# Design review: a nanobody against Arabidopsis glycosyltransferase family protein 64 C3

The target is glycosyltransferase family protein 64 C3 from Arabidopsis thaliana, or possibly one domain of it.

Target sequence: DPDPCDATNQREFQKLRSDQITVLINGYSEYRIPLLQTIVASYSSSSIVSSILVLWGNPSTPDQLLDQLYQNLTQYSPGSASISLIQQSSSSLNARFLPRSSVDTRAVLICDDDVEIDQRSLEFAFSVWKSNPDRLVGTFVRSHGFDLQGKEWIYTVHPDKYSIVLTKFMMMKQDYLFEYSCKGGVEMEEMRMIVDQMRNCEDILMNFVAADRLRAGPIMVGAERVRDWGDARNEEVEERVRDVGLSSRRVEHRKRRGNCIREFHRVMGKMPLMYSYGKVVNSVGEQGLCRKAGKLVFCDRD

Starting nanobody (VHH): QVQLQESGGGLVQPGGSLRLSCAASGFTFSDYWMSWVRQAPGEGREWVSDISGSGGYTYYADSVKGRFTIARDNVKNTLYLLMDSLKSDDTAVYYCARELEYDSSGEGYFDYWGQGTQVTVSS

The site combines a highly charged helical stretch, including target Arg249, Glu252, His253, Lys255 and Arg256, with loops carrying target Tyr28, Asp112, Lys168 and Arg199. Numbering is sequential along each chain and follows no antibody scheme.

All structures and binding outcomes here are computed predictions, not measurements. Each step mutates the template, meaning the best nanobody so far, and is judged against it.

## 1. Glu101Tyr + Tyr112His

The pair under evaluation is Glu101Tyr + Tyr112His, and the result is predicted to bind about as tightly as the template. In CDR3, Tyr101 keeps the glutamate's contact with target Tyr28, adds target Leu93 and hydrogen-bonds to the backbone of target Ser91. Binder position 112 has no stable contact before or after. The pose shifts, and neither mutation is kept.

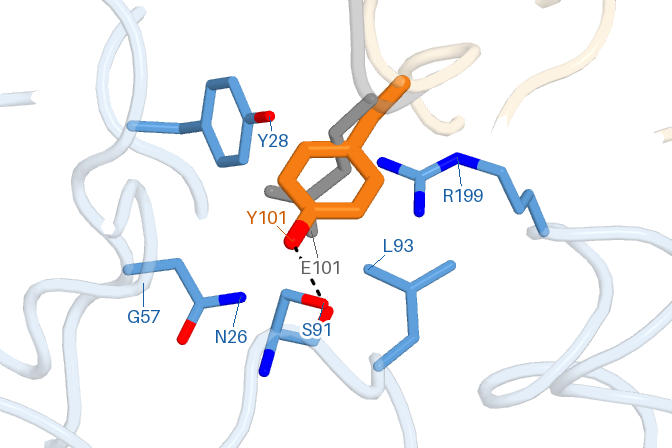
Glu101Tyr, with the old side chain gray, the new one orange, and target residues including Tyr28, Ser91 and Leu93 blue. In every panel, a dashed line is a polar contact in that particular model; the text follows the consensus of the predictions, so the two can differ.

## 2. Glu99Asp

According to the model, Glu99Asp likely diminishes binding by a wide margin. Glu99 in CDR3 forms salt bridges with target Arg249 and Arg256, whereas aspartate, a methylene shorter, holds only Arg249 in a shifted pose. With charge unchanged, reach appears to be what matters. Glu99 stays.

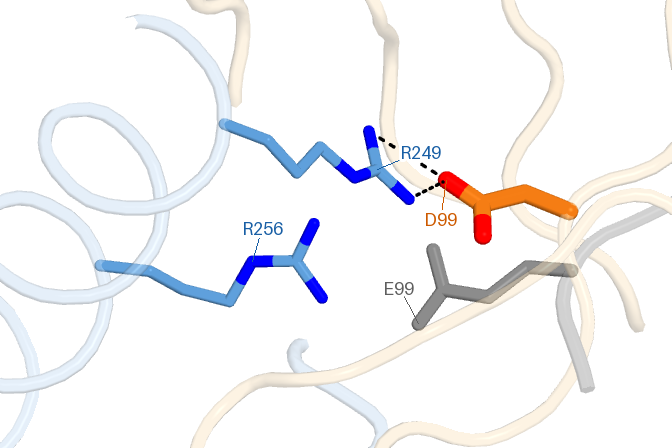
Glu99Asp with target Arg249 and Arg256.

## 3. Glu101Tyr + Ser105Arg

Glu101Tyr + Ser105Arg is flagged as probably neutral for predicted affinity. Position 101 moves from target Tyr28 to Arg199. Arg105 trades a hydrogen bond to the backbone of target Gly230 for one to target His253 and pairs with target Asp114, but approaches the positive target Arg32 and Lys168. These effects may cancel, and the template stands.

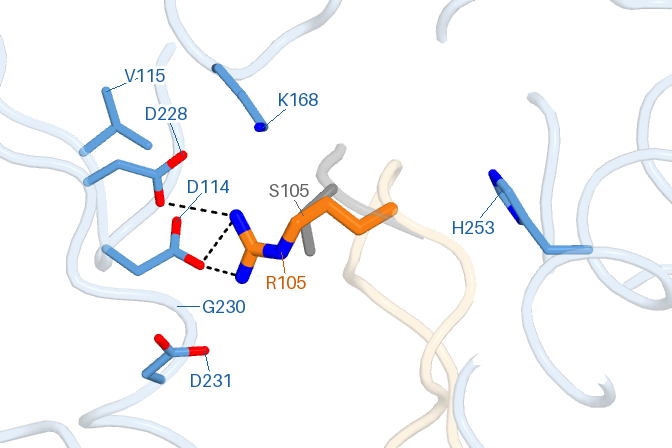
Ser105Arg with target Asp114, Lys168, Gly230 and His253.

## 4. Glu101Tyr

Here Glu101Tyr is evaluated alone, and it gives a tighter predicted binder. The ring rests against target Tyr28 and adds a hydrogen bond to target Arg32, while binder Trp113 gains contact with target Val244. An aromatic ring with a polar tip plausibly suits this mixed surface, and the partner mutations in steps 1 and 3 may have masked the benefit. Tyr101 enters the template.

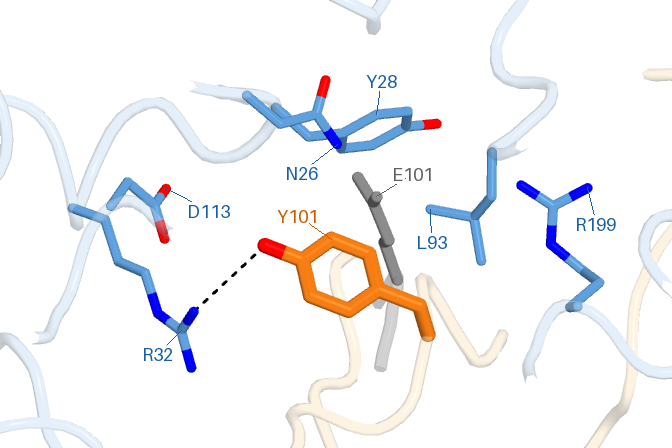
Glu101Tyr with target Tyr28, Arg32 and Leu93.

## 5. Tyr59Trp

The model suggests that Tyr59Trp weakens binding. Tyr59 in CDR2 lies along target Glu252, Lys255 and Arg256 and hydrogen-bonds to target Asn259. Tryptophan keeps that packing and reaches target Met198, but bonds to Glu252 instead. The lost Asn259 bond or the extra bulk may be responsible. Tyr59 stays.

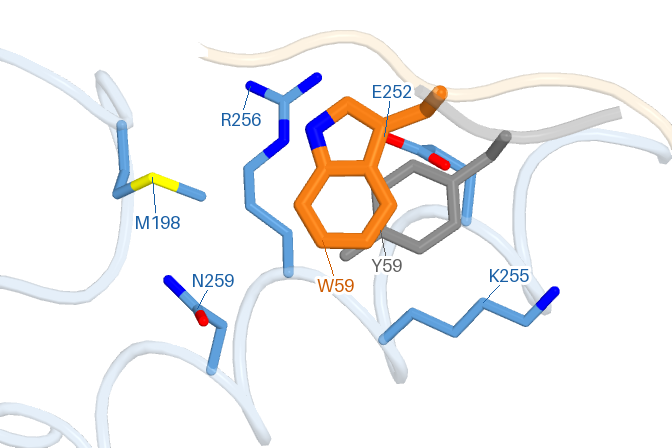
Tyr59Trp with target Met198, Glu252, Lys255, Arg256 and Asn259.

## 6. Tyr59Asn

The flag on Tyr59Asn is little change in predicted affinity. The pose shifts, and the smaller side chain packs only against target Lys255, yet it preserves the hydrogen bond to target Asn259. Read with step 5, this suggests that the bond counts for more than broad packing. The template is unchanged.

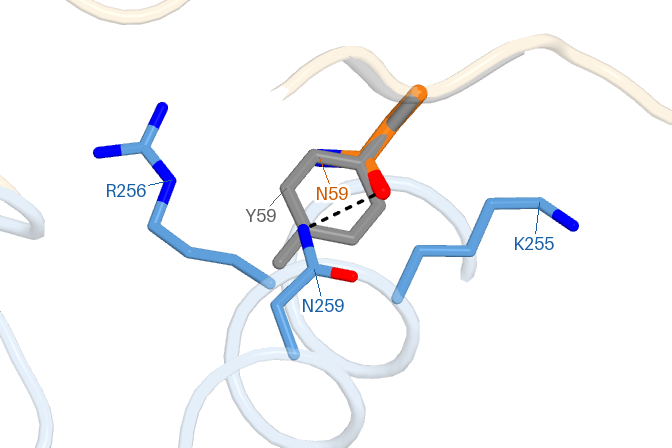
Tyr59Asn with target Lys255, Arg256 and Asn259, the old binder overlaid on the new pose.

## 7. Ser104Thr

With Ser104Thr under review, modelled binding is about as tight as the template's. This CDR3 position leaves target Lys168 to touch target Asp112 and hydrogen-bond to target Arg32 and Asp113. The pose shifts and binder Leu100 loses target Tyr28, so the change looks like an even trade. It is not kept.

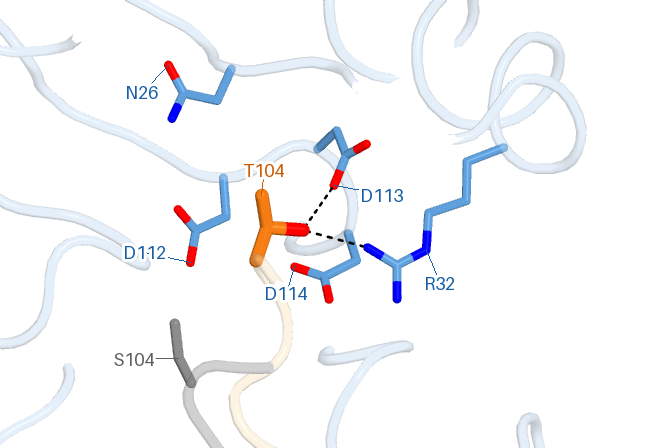
Ser104Thr with target Arg32, Asp112 and Asp113, the old binder overlaid on the new pose.

## 8. Asp103Ser

Going by the model, Asp103Ser likely enhances binding. Asp103 in CDR3 pairs with target Arg32 but sits near the like charge of target Asp114. Serine gives up both and merely grazes target His253. A small neutral residue may be easier to accommodate than a carboxylate held close to the backbone, though the contacts do not settle the cause. Ser103 joins the template.

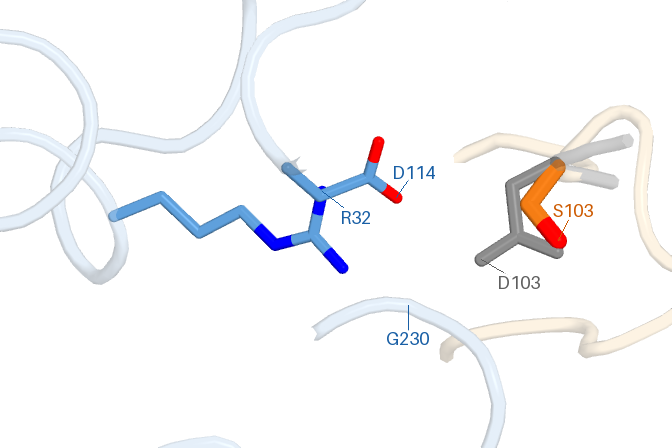
Asp103Ser with target Arg32, Asp114 and Gly230.

## 9. Ser103Glu

Ser103Glu registers as probably neutral for computed affinity. Glutamate replaces the light touch on target His253 with packing and a salt bridge to target Arg32, again near target Asp114. Charge alone therefore seems not to explain step 8, and the longer side chain may place it more comfortably. Ser103 remains.

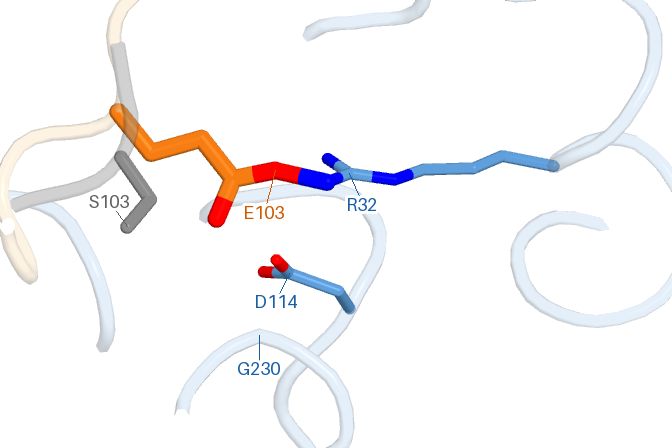
Ser103Glu with target Arg32, Asp114 and Gly230.

## 10. Ser103Asp + Gly106Asp

This step evaluates Ser103Asp + Gly106Asp, and the result is a looser predicted binder. Where serine made little contact, Asp103 pairs with target Arg96 amid the acidic target Asp112, Glu202 and Asp203. Asp106 pairs with target Arg142 but loses glycine's backbone hydrogen bond to target His253. Either change could carry the cost, and both are dropped.

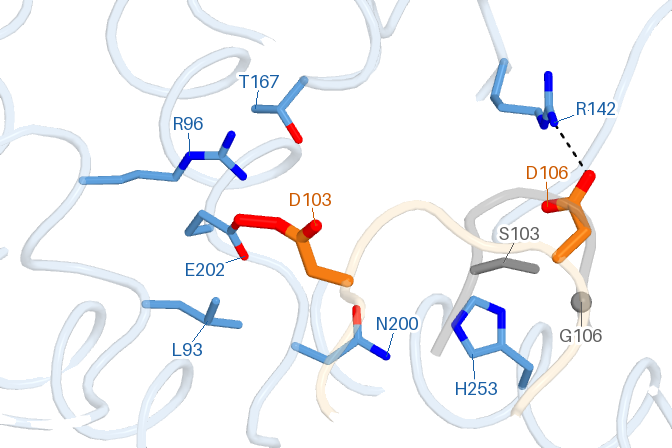
Ser103Asp + Gly106Asp with target Arg96, Arg142, Glu202 and His253, the old binder overlaid on the new pose.

## 11. Ser103Asp + Ser105Thr

In the model, Ser103Asp + Ser105Thr likely leaves binding unchanged. Asp103 now finds target Arg233 while lying near target Asp114, and Thr105 touches target Lys168 as serine does. Aspartate's partners differ from design to design, suggesting that its effect depends on the surrounding loop. The template stands.

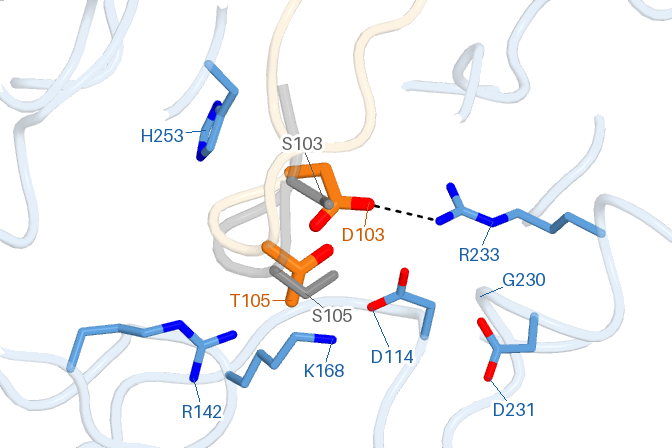
Ser103Asp + Ser105Thr with target Asp114, Lys168 and Arg233.

## 12. Ser103Gly + Ser105Gly + Gly106Ser

Ser103Gly + Ser105Gly + Gly106Ser is flagged for a slight gain in predicted affinity. Gly103 only brushes target Arg96, Asp112, Thr167 and Glu202. Position 105 exchanges contact with target Lys168 for a backbone hydrogen bond to target His253, and position 106 keeps its own bond to that histidine. Flexibility may help the backbone settle, but no mutation is isolated. All three enter the template.

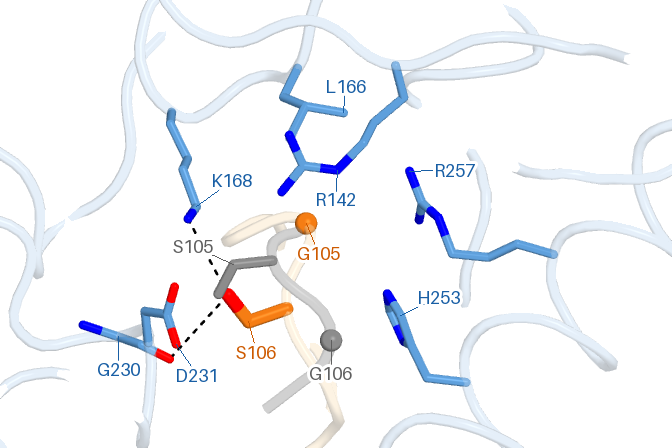
Ser105Gly + Gly106Ser with target Lys168, Gly230 and His253.

## 13. Tyr101Phe + Tyr102Glu

The candidate is Tyr101Phe + Tyr102Glu, and it is expected to bind more loosely than the template. By now Tyr101 contacts target Leu93, Arg199 and Asn200 and hydrogen-bonds to target Arg257; phenylalanine retains only Leu93. Glu102 abandons the tyrosine's partners, target Tyr28 and Arg32, for target Asn200 and His253. The missing hydroxyl, the missing ring or both may matter, and the tyrosines stay.

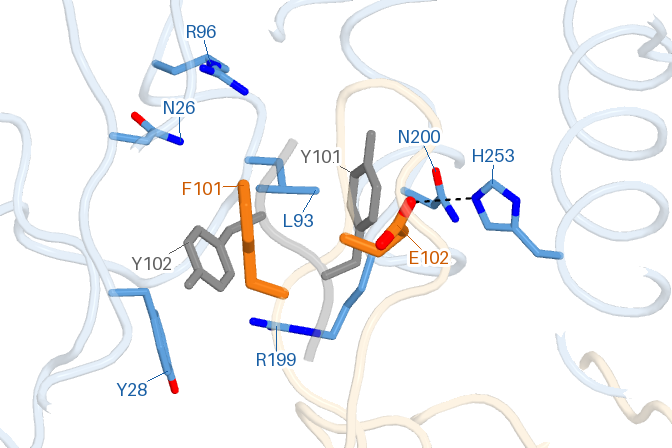
Tyr101Phe + Tyr102Glu with target Tyr28, Leu93, Asn200 and His253.

## 14. Tyr101Leu + Gly105Asp + Ser106Lys

The model indicates that Tyr101Leu + Gly105Asp + Ser106Lys has little net effect on binding. Leu101 keeps target Arg199 and Asn200 and adds Arg256, but loses Leu93 and Arg257. Where the template offers only backbone bonds, Asp105 pairs with target Arg142 and Arg257, and Lys106 with target Asp112 and Asp114. These salt bridges may only repay the cost of taking charges out of water. Nothing is carried forward.

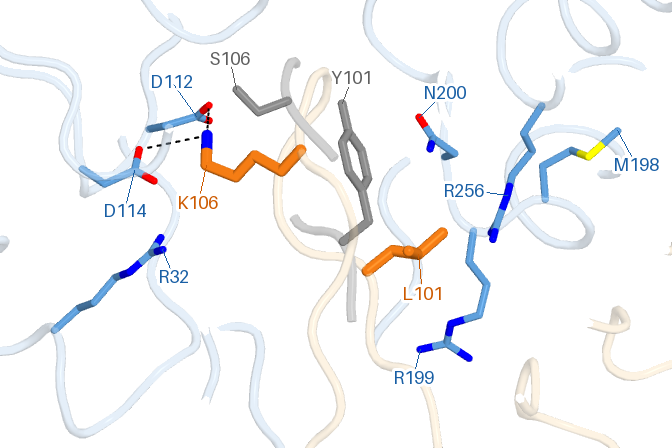
Tyr101Leu + Ser106Lys with target Asp112, Asp114, Arg199 and Asn200.

## 15. Ser104Gly

The flag on Ser104Gly is a slight rise in predicted affinity. Its backbone hydrogen bond moves from target Asp112 to Thr167. Binder Tyr101 gains a hydrogen bond to target Asn200, while binder Ser106 loses its bond to target His253. Another glycine plausibly lets the loop seat a little better, and Gly104 joins the template.

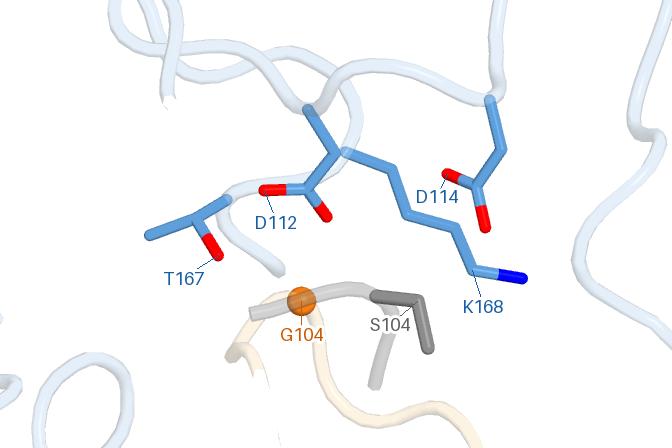
Ser104Gly with target Asp112, Asp114, Thr167 and Lys168.

## 16. Gly103His + Gly105Asp + Tyr112His

Under evaluation is Gly103His + Gly105Asp + Tyr112His, which yields a weaker predicted binder. His103 turns glancing contacts into hydrogen bonds with target Arg32 and Asp112, Asp105 again pairs with target Arg142 and Arg257, and binder position 112 still has no lasting contact. However, binder Tyr101 loses target Asn200 and binder Gly104 loses target Thr167. The larger side chains may unseat the loop, and the template is retained.

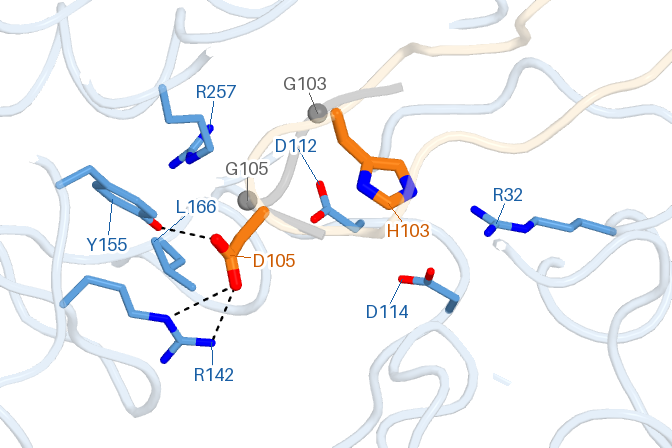
Gly103His + Gly105Asp with target Arg32, Asp112, Arg142 and Arg257.

## 17. Ser106Lys

By the model's account, Ser106Lys likely makes no difference to binding. Serine skims target Lys168, Gly230 and His253, whereas lysine forms salt bridges with target Asp112 and Asp114. Losses elsewhere may offset them, as binder Asp50 loses its bridge to target Arg249 and binder Tyr59 its bond to target Asn259. Ser106 stays.

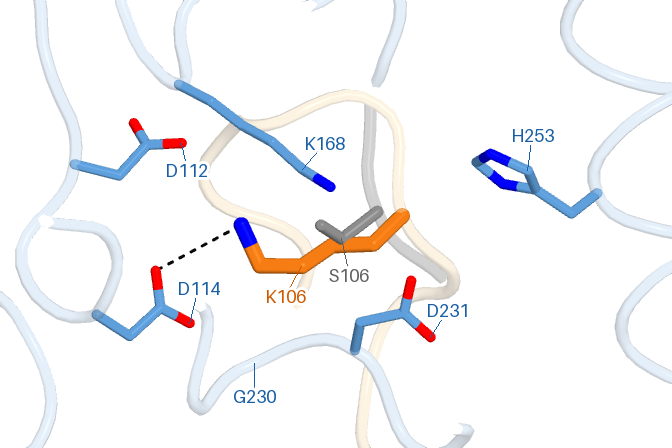
Ser106Lys with target Asp112, Asp114 and Gly230.

## 18. Tyr59Phe + Gly105Asp

Tyr59Phe + Gly105Asp is flagged for a loss of predicted affinity. Phe59 still lies against the target helix but cannot hydrogen-bond to target Asn259. Asp105 adds its bridges to target Arg142 and Arg257, while binder Trp47 and Asp50 lose interactions with target Arg249. A role for the missing hydroxyl fits steps 5 and 6, though it is not isolated here. Neither mutation is kept.

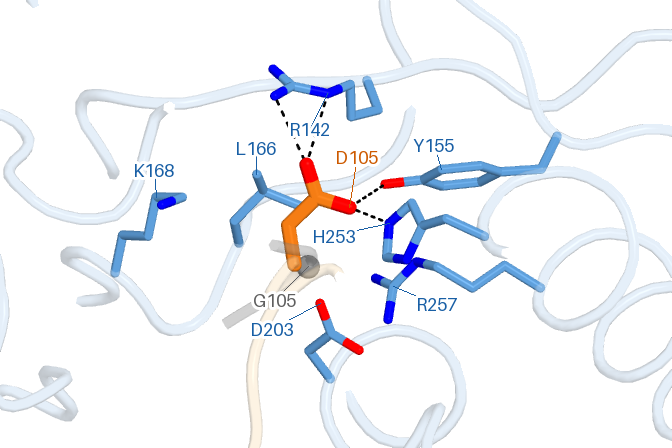
Gly105Asp with target Arg142, Tyr155, His253 and Arg257.

## The resulting design

The best design is the template from step 15, which carries Glu101Tyr + Asp103Gly + Ser104Gly + Ser105Gly + Gly106Ser and is predicted to bind far better than the start.

Final sequence: QVQLQESGGGLVQPGGSLRLSCAASGFTFSDYWMSWVRQAPGEGREWVSDISGSGGYTYYADSVKGRFTIARDNVKNTLYLLMDSLKSDDTAVYYCARELYYGGGSEGYFDYWGQGTQVTVSS

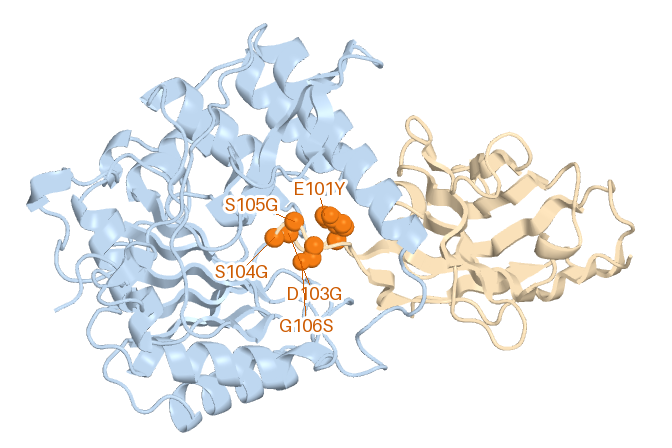
The whole final complex, with the target pale blue, the binder pale orange and side chains that differ from the start as orange spheres.

## What this target wants from a binder

The predictions favor an acidic anchor against target Arg249 and Arg256, supplied by binder Asp50 and Glu99, with glutamate's full length at 99. In the confidently modelled final interface, binder Trp33, Trp47, Tyr57 and Phe110 add aromatic packing, and binder Glu107 pairs with target Arg250. Of these positions, only 99 is tested by mutation.

At binder position 59, the model prefers a side chain that hydrogen-bonds to target Asn259, either tyrosine or asparagine. In CDR3 it favors Tyr101 against target Leu93, Arg199 and Asn200, and retains Tyr102 against target Tyr28. These are followed by small, flexible residues at 103 to 106, whose backbone meets target Thr167 and His253.

The predictions argue against shortening binder Glu99, placing tryptophan at 59, or introducing Tyr101Phe + Tyr102Glu. They also give no reason to chase salt bridges from binder positions 103 to 106: every design that adds a charged residue there forms new ones, and none is predicted to bind better than its template.